The site on this universal stress protein from Halorubellus poses a mixed chemical problem: its helices present a small nonpolar patch among many acidic side chains and a few arginines. A binder has to cover the patch without burying those charges unpartnered.

Target sequence: MSTVLVAVDGSEHGRHAADRAIDEADGRDATLHCLCVVDRRVHPEPGLSTGELSTIEAEDRGHDFVDAVADEARARDIPVETAVKHGVPADLVLTYAADVDADVVFVGEHGDHDHHLGGVGRRVADAADCEVVVATDAVDSAV

Starting nanobody: QVQLVESGGGLVQPGRSLRLSCAASGYTIGEYYIAWYRQAPGKQRELVASILSSGSTYYADSVKGRFTISRDNGKNTVYLQMNSLKPEDTAVYYCNVNFKRYWGQGTQVTVSS

Computed backbone of the complex, before any changes:
């Protein structure tokens, strides 16, 4: 039995990764794991974060998201497990992938600037023992 | 800003058909996850149909064989063709994209003799 992991931070890139991961799990007859990572120590630009309220909102959005992915997976008869975890994103993803013996990990690209492939997806791809797919944002910056 | 606008609802007799449309602006539907949900009075919102980036579709058992989800990327619009409507299909129907991230305002479908 194959195991597909999708790791998200609640961004739009993570949601596209979940779309791809559901397809992969279905095609492999795999179990899907959906992990949402909350990084309470990363502050947005000054004036963009309200501290504790921002963290609570991120946790709530994380649970809403993993539940939505689980609903879709279950509708398609894909066994699914979900988790919302706090910590250093890349470390959490790598640890979780090892714990569940993931065969492939889908990570949403969390671009830091322009088209750079930096963030968590790149760090996971560099360090993981299994296949890593970094889902690219197919939605243009709309004007 | 992203907007989803549903249309095509109405009051119809059992056995008739309706085609719901969901037009998107500020967001390119493309080949990504799209779903239709519905909510009947006093009930929880339920998934009716969805389509993944691969084109893979899902239908709830209660509508399978009667409803068809589709999309037209040229018009940036998703559709729900609803045939052989039953009173049990009465609900507000919602378009959803990106796993509950964006919702339309809903369009009422009422099936009544």

All structures here are computed, and every change in binding is a model's assessment of the interface, with nothing measured. Numbering is sequential along each chain and follows no antibody scheme.

The first design combines S50Q and Y58Q in CDR2 with F99V in CDR3. S50 hydrogen-bonds to target E72 and R76, Y58 rests against target A75 and R76, and F99 covers the target's nonpolar patch of A18, I22, F65, A68 and V69. Together the substitutions sharply decrease predicted affinity, and no reliable pose emerges. Valine may be too small for the patch, though the glutamines could also be responsible.

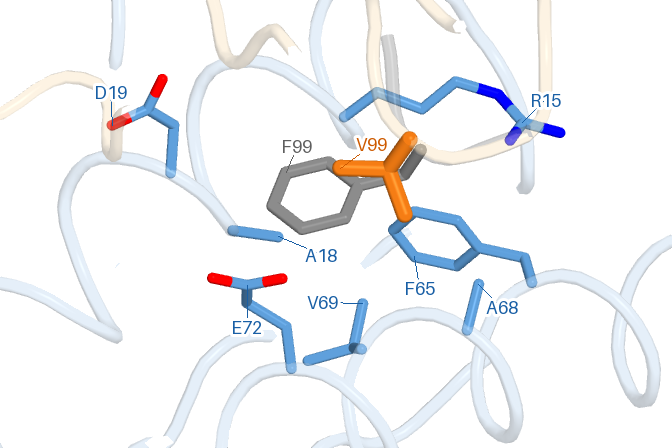
F99V overlaid on the earlier pose, with the old side chain gray, the new one orange, and target residues including A18, F65 and V69 blue. Only one of the repeated predictions is pictured each time, with dashes for its possible hydrogen bonds; only those that persist from model to model count as bonds in the text.

The next design pairs Y32R with S50L. Y32, in CDR1, lies against target H16 and A138, while S50 bonds to target E72 and R76. The prediction places it far below the starting design, with no dependable pose. Leucine cannot replace the serine's hydrogen bonds, which may be part of the cost.

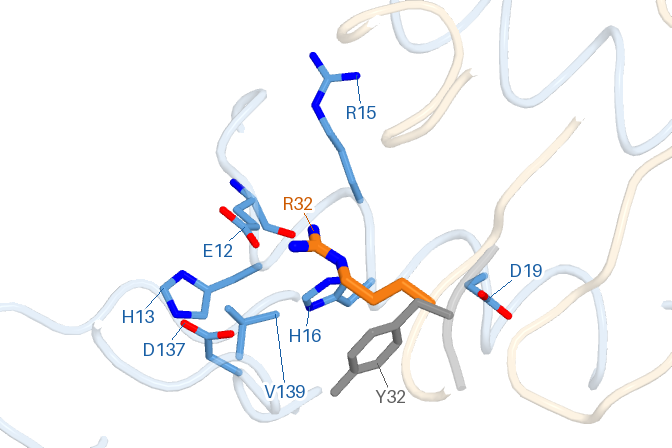
Y32R overlaid on the earlier pose, near target R15, H16 and D19.

S54N alone replaces a CDR2 serine that hydrogen-bonds to target D23. The modelled complex is likely much looser than the starting one, and its geometry is uncertain. Since asparagine is also polar, the bond may depend on serine's short reach.

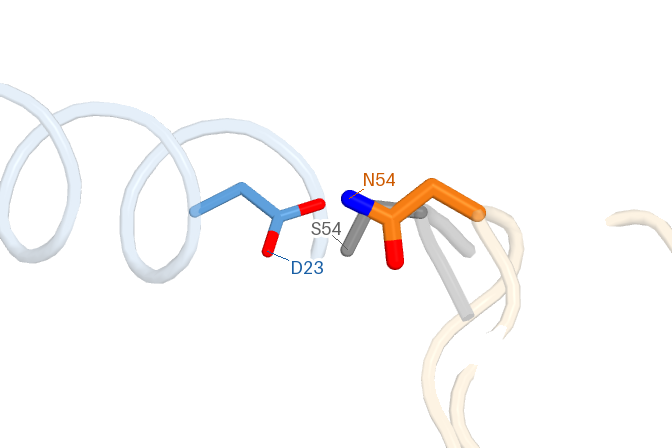
S54N overlaid on the earlier pose, beside target D23.

L52H, F99H and R101Q come together. L52 lies against target D19, I22, D23 and R76, F99 covers the patch, and R101 sits near the like charge of target R15. Predicted affinity falls steeply, leaving no trustworthy pose. Making two hydrophobic contacts more polar probably outweighs any relief of repulsion.

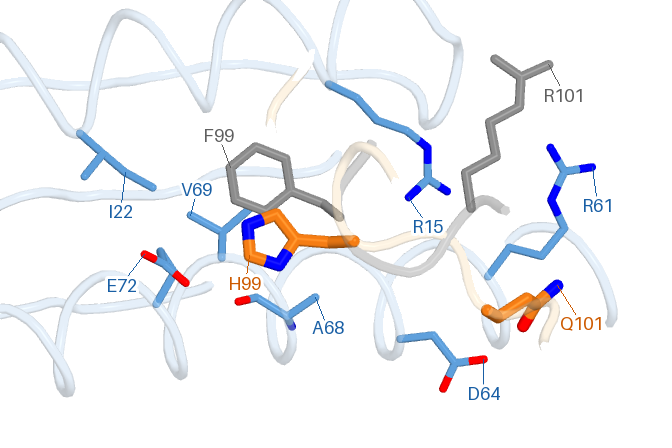
F99H and R101Q overlaid on the earlier pose, near target R15, I22 and V69.

In the design with Y27R, T28V and S56R, the old Y27 grazes target E12 and H16, T28 has no steady partner, and S56 bonds to target R76 through backbone and side chain. It is predicted to rank below the starting design. The pose is unresolved, but an arginine beside target R76 could be repelled.

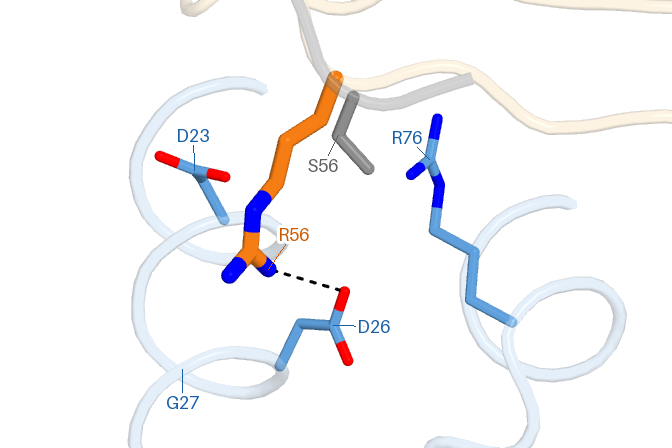
S56R with target D23, D26 and R76.

S56K and Y58G replace that same serine and the tyrosine lying on target A75 and R76. The modelled complex is likely tighter, and this becomes the current lead. K56 keeps the backbone bond and forms a salt bridge with target D23, while G58 hardly reaches the surface. Elsewhere, binder L47 settles against target D71 and E72, and binder K64 pairs with target D77, although binder K100 loses its bridge to target D71. Removing the ring may let the framework approach more closely.

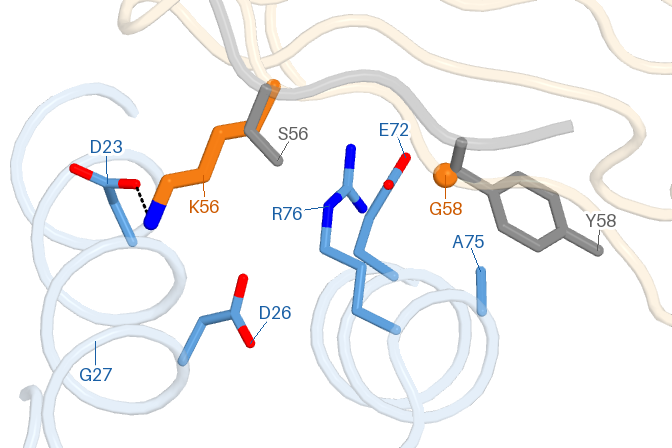
S56K and Y58G with target D23, A75 and R76.

On this lead come Y27A, Y32W and F99Y. Y27 now has no steady contact, Y32 skims target D137, A138 and D140, and F99 occupies the patch. The substitutions decrease predicted affinity. Y99 still covers the patch and adds a hydrogen bond to target D19, while A27 and W32 hold nothing and binder S50 loses its bond to target R76. These mixed contacts do not clearly explain the decline.

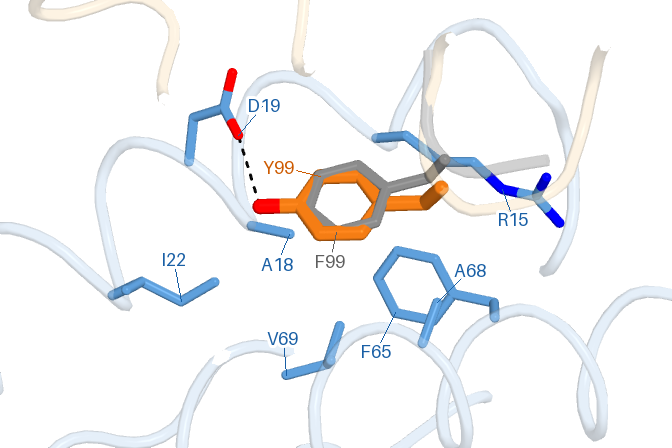
F99Y among target A18, D19, I22 and F65.

K56S restores the serine in place of the lysine paired with target D23. The prediction puts it above the current lead, which it replaces. S56 again bonds to target R76 through its side chain, and framework Y37 gains a bond to target D71. Serine's fit to the arginine seems worth more than the salt bridge. Only Y58G now separates the lead from the start, so the earlier gain appears to come from the glycine.

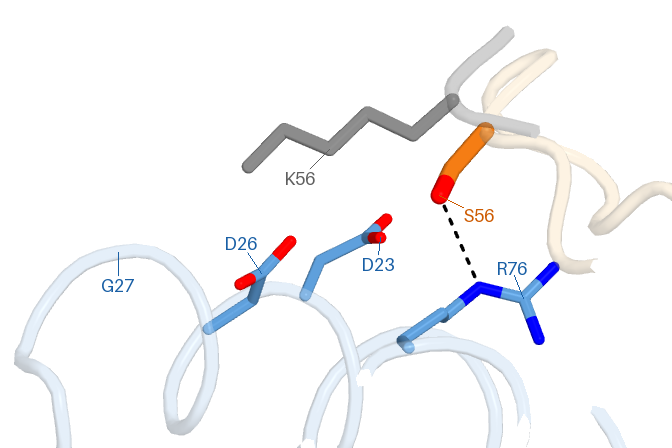
K56S with target D23 and R76.

T57I and G58N alter residues that only brush the target, T57 at R76 and G58 at A75 and R76. The modelled complex is likely far looser than with the current lead, and no pose is reliable. Added bulk may crowd the helix, although position 58 accommodates tyrosine in the starting design.

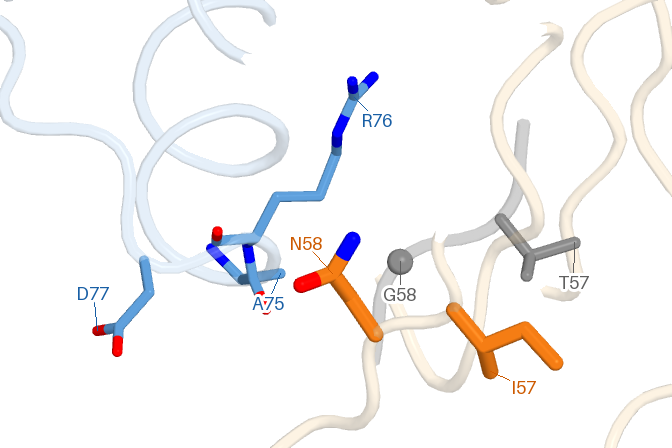
G58N and T57I with target A75, R76 and D77.

The next design carries S50G, G58E and Y59P. S50 bonds to target R76, G58 makes only light contact, and Y59 shares a backbone-to-backbone hydrogen bond with target A75. Predicted affinity drops greatly, without a settled pose. Glycine removes a hydroxyl and proline lacks a backbone NH, so either could undo a bond.

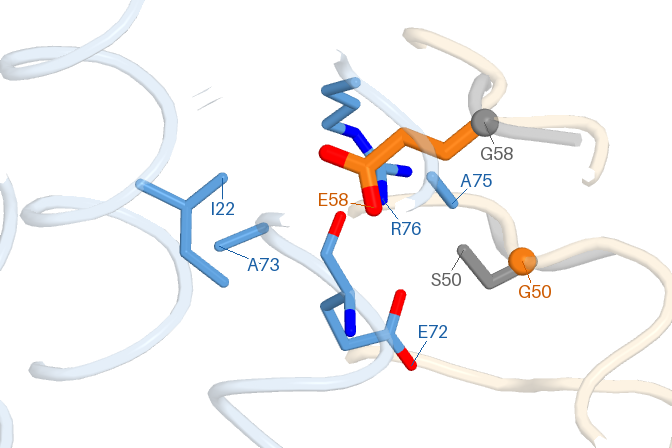
G58E and S50G overlaid on the earlier pose, near target E72, A75 and R76.

T28F, S54R and S56I replace an unengaged threonine and the serines bonded to target D23 and R76. The computation ranks this far below the current lead. The binder shifts, none of the new side chains finds a steady partner, and binder L52 leaves target I22. Losing both hydroxyls plausibly unseats CDR2.

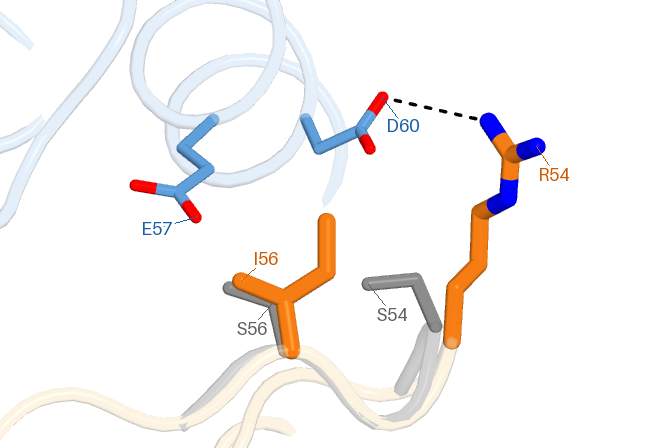
S56I and S54R near target E57 and D60, with the old binder overlaid on the new pose.

R101G removes a CDR3 side chain that merely grazes target G10. The modelled complex is likely looser than with the current lead. G101 has no steady contact, and the pose moves, breaking the bonds from binder S53 to target D19 and from binder Y37 to target D71. A more flexible CDR3 could explain these distant losses.

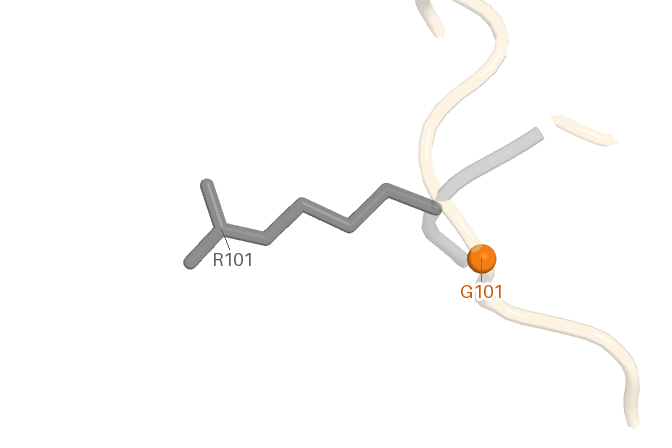
R101G, with the old binder overlaid on the new pose and no target residue near enough to draw.

E31R, Y33H and T57W follow. E31 has no steady partner, Y33 lies against target R15 and E72 and hydrogen-bonds to the latter, and T57 brushes target R76. The substitutions greatly decrease predicted affinity and leave the placement uncertain. Histidine may be too short to reach target E72, though its effect is not isolated.

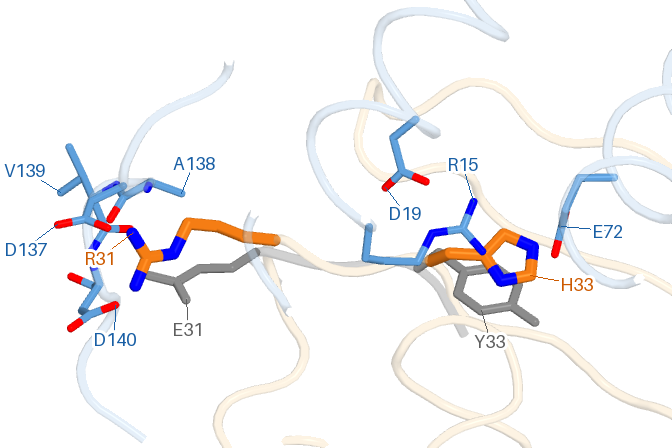
Y33H and E31R overlaid on the earlier pose, near target R15, E72 and D140.

S50A, G58L and Y59F change the serine bonded to target R76, the lightly touching glycine, and the tyrosine whose backbone bonds to target A75. The prediction falls far below the current lead, with no credible pose. Phenylalanine can keep a backbone bond, so the lost serine hydroxyl or the leucine seems the likelier cause.

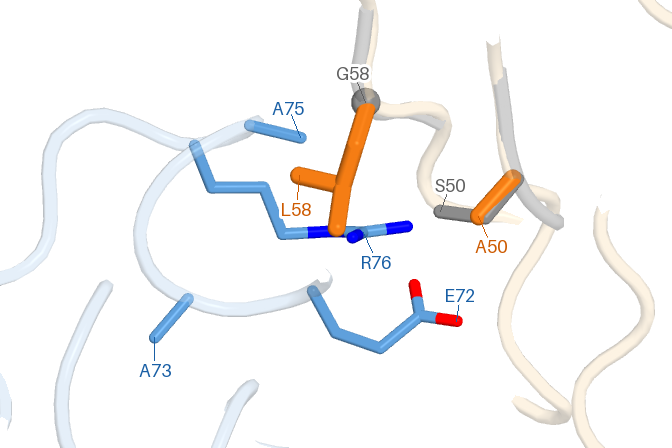
G58L and S50A overlaid on the earlier pose, near target E72, A75 and R76.

Another design combines G58Y, F99Y and K100N. G58 skims target A75 and R76, F99 spreads from the patch toward target V8 and G10, and K100 lies on target D67 and A68 while pairing with D71. The modelled complex is likely tighter, making this the current lead. In a shifted pose, Y58 rests on target A75, Y99 covers the patch and bonds to target D19, and N100 bonds to the backbone of target D64. Tyrosine plausibly suits a nonpolar patch with an acidic rim, but F99Y also appears in an earlier losing design, so the credit belongs to the combination.

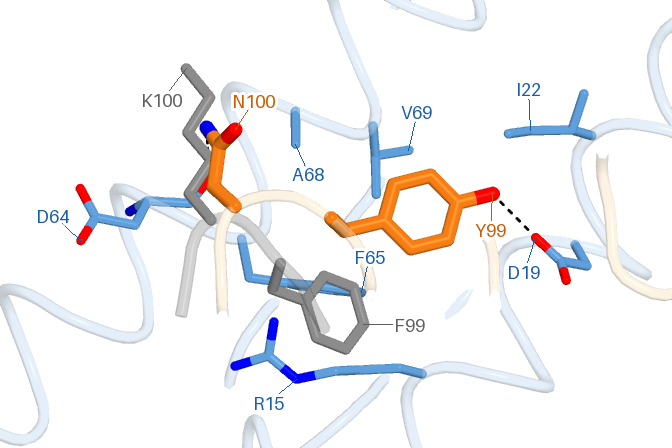
F99Y and K100N with target D19, I22, D64 and F65.

S53R, S54E and N100K replace residues bonded to target D19, D23 and the D64 backbone, respectively. Predicted affinity decreases sharply, and no pose is dependable. Earlier leads tolerate K100, so the serine replacements are the stronger suspects: arginine may not fit, and glutamate would face the like charge of target D23.

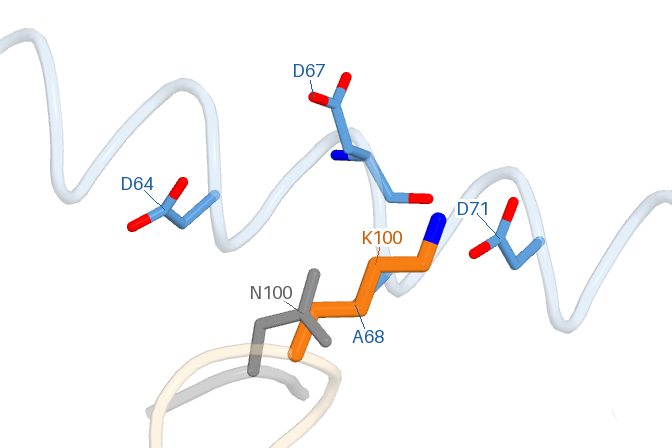
N100K overlaid on the earlier pose, near target D64, D67 and D71.

The best design overall is the one made by G58Y, F99Y and K100N. With positions 56 and 58 restored, it differs from the start only by F99Y and K100N, yet its predicted binding is far better and its interface is modelled with confidence.

Final sequence: QVQLVESGGGLVQPGRSLRLSCAASGYTIGEYYIAWYRQAPGKQRELVASILSSGSTYYADSVKGRFTISRDNGKNTVYLQMNSLKPEDTAVYYCNVNYNRYWGQGTQVTVSS

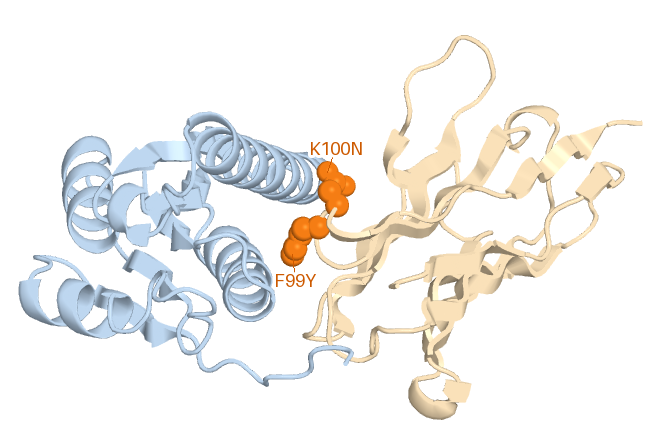
The whole final complex, with the target pale blue, the binder pale orange, and the side chains changed by F99Y and K100N as orange spheres.

The predictions favor an aromatic ring surrounded by short hydrogen-bonding side chains. At binder position 99, phenylalanine or tyrosine covers the target's nonpolar patch, and tyrosine does best alongside N100. R101 is worth keeping and ends in a salt bridge with target E12. In CDR2, hydrophobic L52 sits among serines 50, 53, 54 and 56, which engage target E72, D19, D23 and R76, respectively. Binder Y33 and Y37 add bonds to target E72 and D71, and position 58 accepts glycine or tyrosine depending on context.

The predictions argue most directly against asparagine at 54, lysine in place of serine at 56, and glycine at 101. Combined substitutions also cast doubt on replacing S50, L52, S53 or Y33, and on valine or histidine at 99. Although the target is acidic, every design that introduces an arginine is predicted to bind less well, so well-placed neutral hydrogen bonds look more useful here than added positive charge.